Engineer: The target is Regulator of nucleoside diphosphate kinase, from Algoriphagus.

Target sequence: MKLQLKESDYLIIRSLITNSKTQIPLNEKLKLEEEIQKSRIIKDRNFPPDVVCLGCRVEILDLNSMIKNTLIIVLPEEARIKEQKVSLFAPLAIALLGEKEGQIIQWKVQRGTLRLKIIKVEQAVD

Starting nanobody, numbered sequentially like the target: EVQLVESGGGLVQAGGSLRLSCVASGIDFSSYQLAWYRQPPGNERDWVATISADETYYADSVKGRFTVSRDNAKNTLYLQMNSLEPEDTATYYCWDLLNLIWGQGTLVTVSS

Predicted complex (target, then binder):
Amino acid sequence: MKLQLKESDYLIIRSLITNSKTQIPLNEKLKLEEEIQKSRIIKDRNFPPDVVCLGCRVEILDLNSMIKNTLIIVLPEEARIKEQKVSLFAPLAIALLGEKEGQIIQWKVQRGTLRLKIIKVEQAVD
Amino acid sequence: EVQLVESGGGLVQAGGSLRLSCVASGIDFSSYQLAWYRQPPGNERDWVATISADETYYADSVKGRFTVSRDNAKNTLYLQMNSLEPEDTATYYCWDLLNLIWGQGTLVTVSS
Repeated sequence: MKLQLKESDYLIIRSLITNSKTQIPLNEKLKLEEEIQKSRIIKDRNFPPDVVCLGCRVEILDLNSMIKNTLIIVLPEEARIKEQKVSLFAPLAIALLGEKEGQIIQWKVQRGTLRLKIIKVEQAVD
Repeated sequence: EVQLVESGGGLVQAGGSLRLSCVASGIDFSSYQLAWYRQPPGNERDWVATISADETYYADSVKGRFTVSRDNAKNTLYLQMNSLEPEDTATYYCWDLLNLIWGQGTLVTVSS
């Protein structure tokens, strides 16, 4: 299934991953490049309000452990773990980006497969 | 940097008790939810218990015998294990979903 990427997010991500000074682990860079190539780019004014994008506050439920967490997806330089601000390049953020509220996503992590339900998406209101 | 360190494992006889600790650093513990998992020898990791705000959740296999709790002032998650059985032998891990990290684990061996 294709990611739905907000056009402004796509441009920011492309700028960051093509910049030689950007520090991103190789595996995450390759995954993000692949997903961007497959994604449907949506103009900002048409972007659905229930899809995860940069700046979103996202509530997730881990269906295996019943853990609920809330995170805010931010630019790498804005990441602050104590405030639950997770870098756009973190594996969890990459897995959530472009996914829709109510969806269950699965992906392989060390020592298993995560099954996460996206409970709530709150896009930034600036 | 987020780190999870488990401790308190050891050798205990069946019917005994043991208390495990997981010290978390680099997070605001009061707003995080953590879980205990265990990995029996030769098997996959199984969920054991979760503490969510003031609510707790347990796998059926440990209900009534295990109690999860936390001390937010010490950034520590606890697992009190009572009435231990040989089938509880495993390496016990705490899990942080937000950062996708496991601790290094603490081995519990229950002898008959």

Analyst: All structures and binding outcomes here are computed predictions, not measurements.

Engineer: What happens with the nanobody substitutions S31L/Y32Q/A53L?

Analyst: In CDR1, S31 makes a backbone hydrogen bond to target Q84, while Y32 lies against Q84 and hydrogen-bonds to the backbone of I81. A53, in CDR2, has no stable partner. Predicted affinity is much higher, and this candidate becomes the baseline. Neither leucine makes lasting contact, and Q32 only grazes I81. The pose shifts, with binder Q33 now hydrogen-bonding to target N69 and binder Y37 meeting target L114. That repositioning may explain the gain, but no single substitution can be credited.

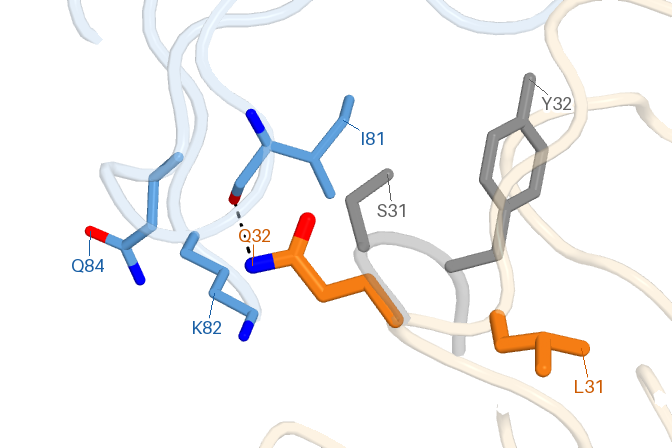
Y32Q and S31L near target I81, K82 and Q84, with old side chains gray, new ones orange and target residues blue. In every panel, a dashed line is a polar contact in that particular model; some don't hold up in repeat predictions, and the text doesn't count them.

Engineer: And L100I, in CDR3?

Analyst: L100 rests against target P91, L92 and W107. Predicted affinity decreases sharply, so leucine stays. No reliable binding pose emerges. Isoleucine is just as hydrophobic but branches closer to the backbone, which suggests this patch is selective about shape.

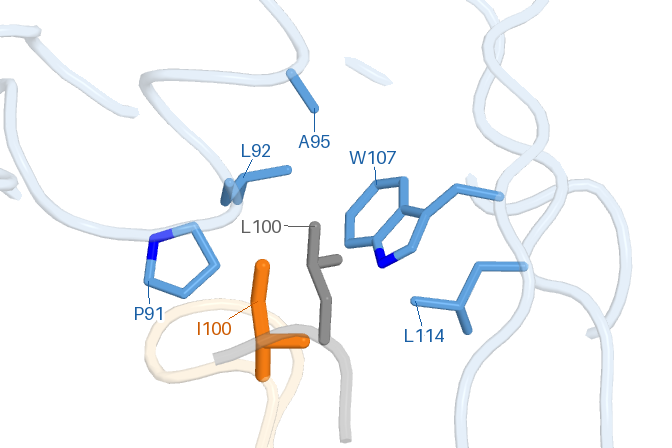
L100I with target P91, L92, A95 and W107.

Engineer: What does Q32W do?

Analyst: Q32 only brushes target I81. The substitution is predicted to stabilize the complex and joins the baseline. Tryptophan reaches target N69, L71, I81 and L92, although binder E44 loses contact with target R111. The broad ring probably covers nonpolar surface that glutamine leaves unused.

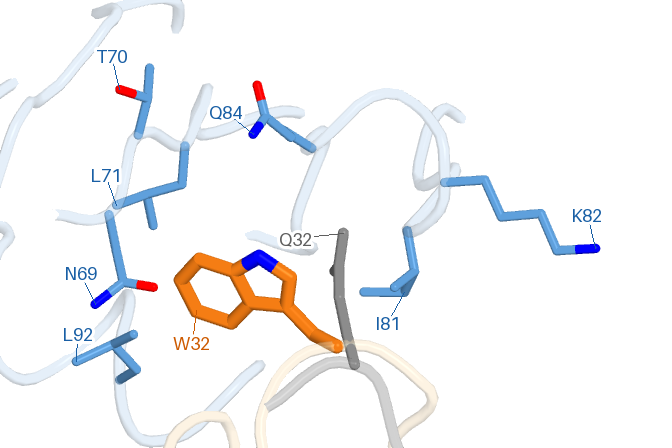
Q32W among target N69, L71, I81 and L92.

Engineer: How about S52L, in CDR2?

Analyst: S52 makes only glancing contact with target N69. Leucine is predicted to diminish binding greatly and is dropped. The nanobody has no dependable placement. Serine's sparse contacts don't explain this, though there may be too little room for a larger side chain.

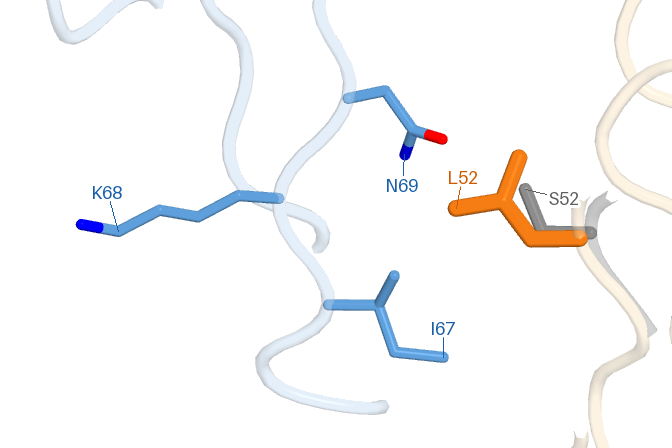
S52L beside target I67, K68 and N69.

Engineer: What follows from Q33N?

Analyst: Q33, in CDR1, hydrogen-bonds to target N69. Predicted affinity is lower, so glutamine remains. Asparagine bonds to the backbone of target K68 instead, in a different pose. It offers the same amide on a shorter side chain, so reach seems to matter.

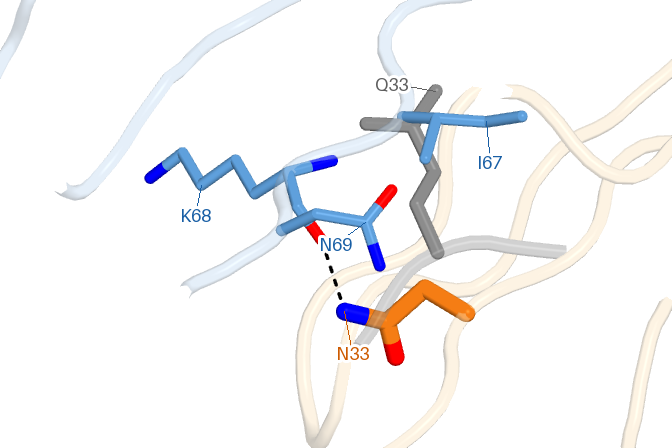
Q33N near target I67, K68 and N69.

Engineer: And L97P?

Analyst: L97, in CDR3, sits against target L92. Proline is predicted to destabilize the complex severely, and the baseline stands. No trustworthy pose is found. Proline shortens the hydrophobic reach and constrains the backbone, either of which could unsettle this loop.

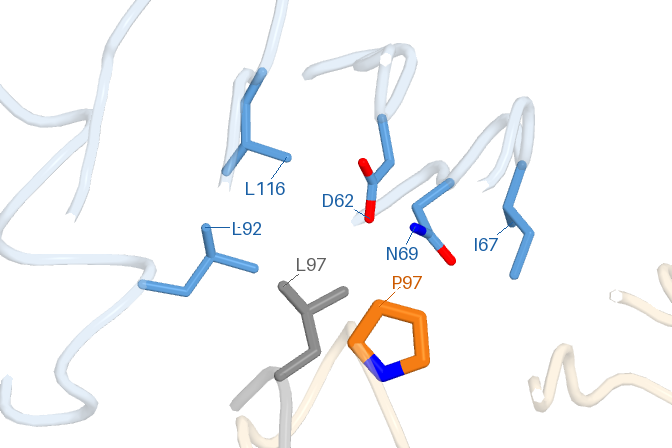
L97P with target N69, L92 and L116.

Engineer: How does W32S/T50M/L100Y fare?

Analyst: W32 spans target N69, L71, I81 and L92, T50 in CDR2 touches I67, and L100 meets P91, L92 and W107. Predicted affinity is far lower, and none is kept. The binding pose is uncertain. Losing the large ring while reshaping position 100 plausibly disrupts two hydrophobic contacts, but the effects can't be separated.

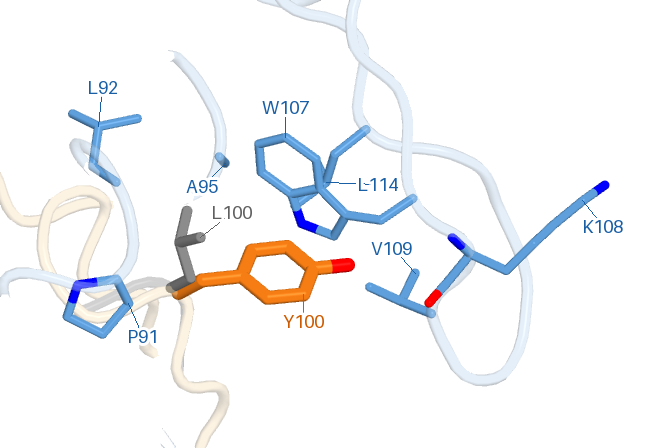
L100Y near target P91, L92 and W107.

Engineer: What about T50S/N99I/L100Y?

Analyst: T50 contacts target I67, N99 in CDR3 skims P91, and L100 lies on P91, L92 and W107. This candidate is predicted to diminish binding strongly and is set aside. Again the pose is unresolved. L100Y, shared with the previous candidate, is a suspect, though its companions could contribute.

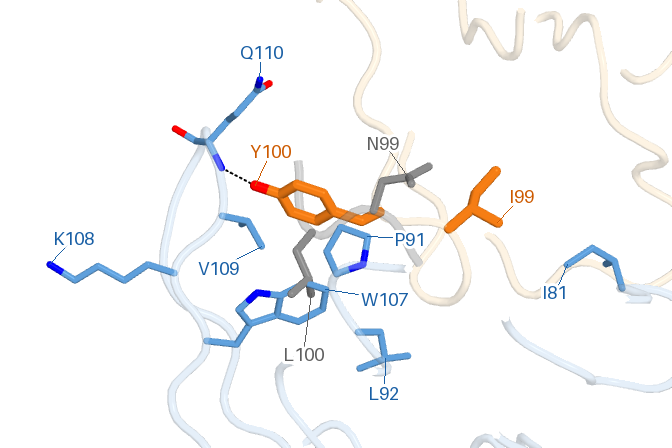
L100Y and N99I near target P91, L92 and W107.

Engineer: What comes of L31R/Y57W/L100N?

Analyst: L31 grazes target I81 and K82, Y57 in CDR2 leans on I67, and L100 has its same three partners. Predicted affinity decreases steeply, leaving the baseline unchanged. R31 still grazes I81 and W57 keeps I67, but N100 retains only W107. A polar amide probably suits nonpolar P91 and L92 poorly, though it isn't tested alone.

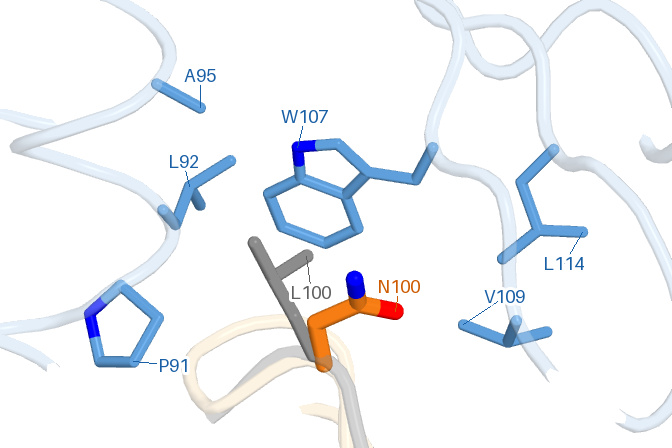
L100N with target P91, L92 and W107.

Engineer: And S30E/Y57H?

Analyst: S30, in CDR1, has no consistent contact, and Y57 touches target I67. The pair is predicted to boost binding and is carried forward. E30 reaches target I81, while H57 keeps I67. Binder D28 and F29 now meet target P25, and F29 adds S87. Broader CDR1 contact may be the benefit, but which substitution drives it is unknown.

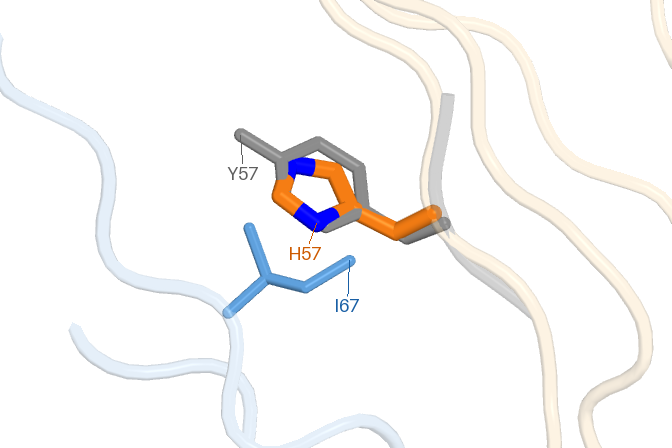
Y57H beside target I67.

Engineer: What is the result of L31I/L100Y?

Analyst: L31 brushes target I81, and L100 rests on P91, L92 and W107. Predicted affinity is much lower, so both leucines stay. I31 remains marginal, while Y100 touches L92, A95 and W107 but misses P91. New contacts appear elsewhere, yet binder D28 and F29 lose target P25, and F29 loses S87. The bulkier tyrosine may displace CDR1 indirectly, although L31I can't be excluded.

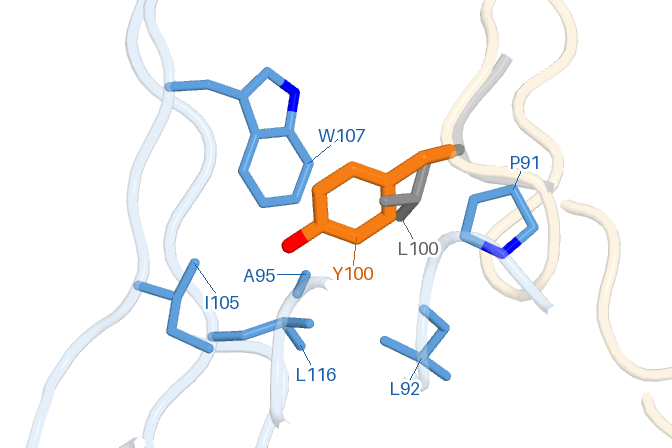
L100Y near target P91, L92, A95 and W107.

Engineer: And L100R on its own?

Analyst: It replaces the leucine against target P91, L92 and W107. The complex is predicted to be greatly destabilized, and the baseline holds. No convincing pose forms. Burying a charge on this nonpolar patch is probably costly, and the isoleucine result suggests that leucine's shape matters too.

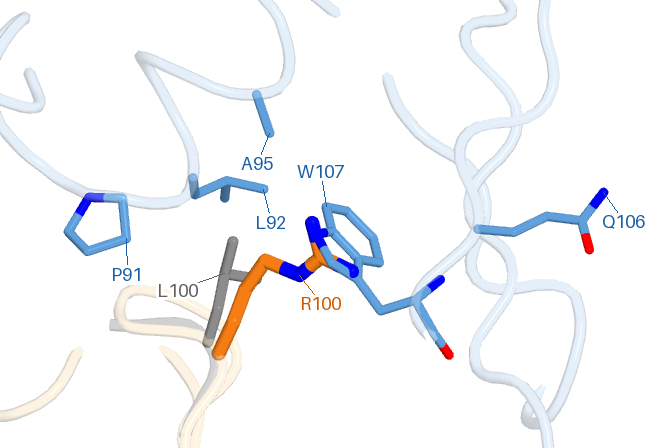
L100R near target P91, L92 and W107.

Engineer: How does F29V/L31Y/W32V compare?

Analyst: F29 covers target P25, S87, F89, A90 and P91. L31 skims I81, and W32 contacts N69, T70, L71, I81 and L92. Predicted affinity decreases, so the candidate is discarded. Y31 engages I81 and K82, but V29 has no lasting partner and V32 only grazes I81. Binder Q33 also loses its hydrogen bond to target N69. The valines seem too small to replace the two rings.

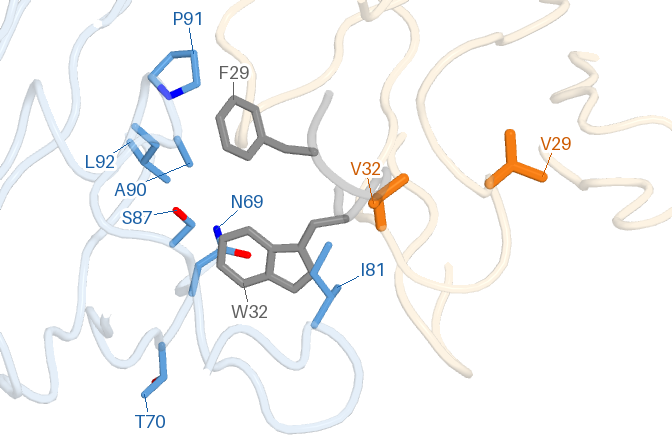
W32V and F29V with target N69, I81, S87, P91 and L92.

Engineer: What about L31P/L97I/N99P?

Analyst: L31 and N99 lightly touch target I81 and P91 respectively, and L97 sits against L92. Predicted affinity is far lower, and nothing is adopted. The pose cannot be assigned reliably. The prolines could distort both loops, and isoleucine may fit poorly at 97, but their contributions are entangled.

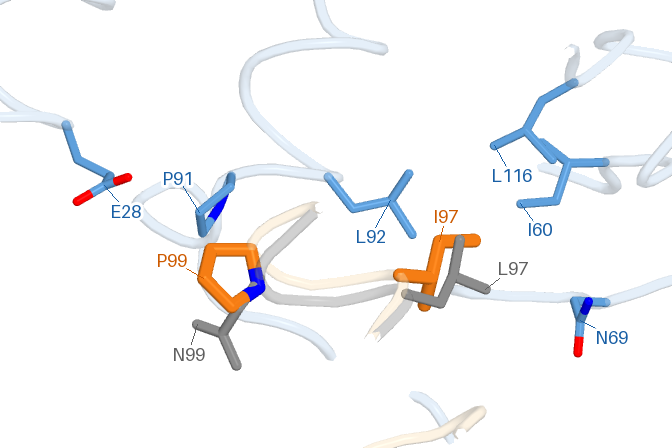
L97I and N99P near target P91, L92 and L116.

Engineer: And L53F/L97A/L100I?

Analyst: L53 now touches target K82, L97 meets L92, and L100 contacts P91, L92 and W107. Together they are predicted to diminish binding greatly, so the baseline stays. F53 and A97 keep only faint contact, and binder F29 loses target P25 and P91. I100 retains all three partners, yet that substitution is also unfavorable alone, so touching the same residues may not mean fitting equally well.

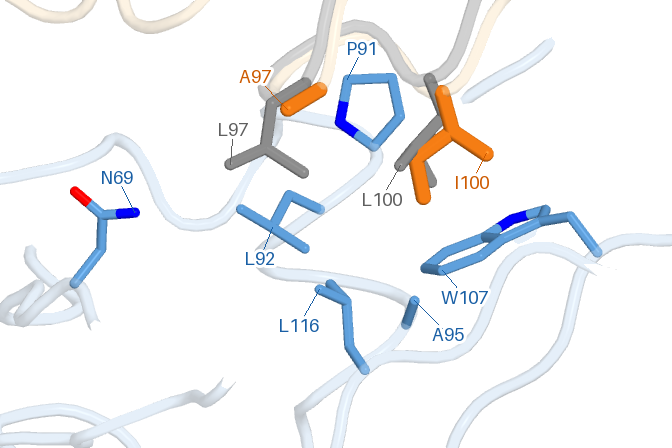
L100I and L97A with target P91, L92 and W107.

Engineer: What does L97V do?

Analyst: L97 lies against target L92. Predicted affinity is lower, and leucine is retained. Valine hardly reaches L92. Binder Y37, Y93 and W95 gain contacts, but binder F29 loses target P25 and binder W32 loses target T70. Alongside proline, this suggests position 97 needs leucine's reach and shape.

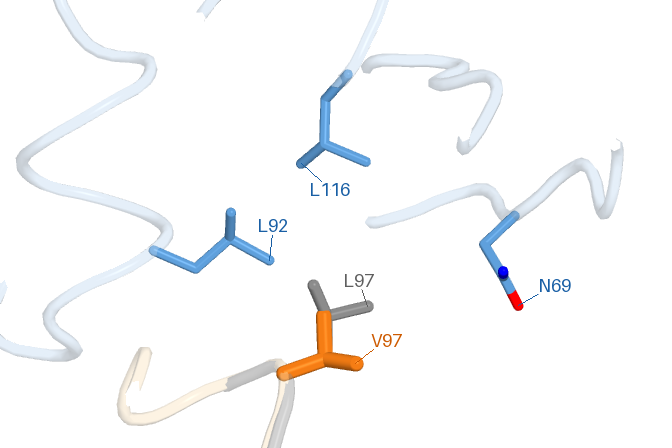
L97V near target N69, L92 and L116.

Engineer: Which design comes out best overall?

Analyst: The baseline carrying S30E/S31L/Y32W/A53L/Y57H relative to the start. Its predicted affinity is much higher than the starting nanobody's, and its interface is modelled with confidence.

Final sequence: EVQLVESGGGLVQAGGSLRLSCVASGIDFELWQLAWYRQPPGNERDWVATISLDETHYADSVKGRFTVSRDNAKNTLYLQMNSLEPEDTATYYCWDLLNLIWGQGTLVTVSS

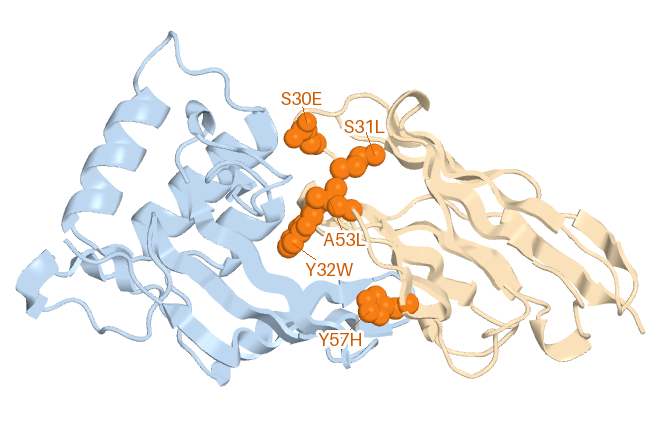
The whole final complex, with the target pale blue, the binder pale orange and side chains that differ from the start as orange spheres.

Engineer: What does this target want from a binder?

Analyst: The predictions favor closely fitted hydrophobic side chains around target P91, L92 and W107. In CDR3, that means leucine at 97 and 100. Binder L98, never varied, adds contacts with target V86, A90 and L92, plus a backbone hydrogen bond to L92.

In CDR1, they favor tryptophan at 32, bridging target N69, L71, I81 and L92, and glutamine at 33, long enough to hydrogen-bond to N69. The F29 ring and the E30/H57 pair also look useful, though their support comes from combined substitutions. Binder W47, T50 and H57 surround target I67, while binder Y37, W95 and W102 meet target L114.

The predictions argue against valine or proline at 97, a shorter amide at 33, leucine at 52, and shrinking both CDR1 rings. Above all, they favor keeping L100: every candidate replacing it, whether with a similar hydrophobe, an aromatic, an amide or a charge, has far lower predicted affinity.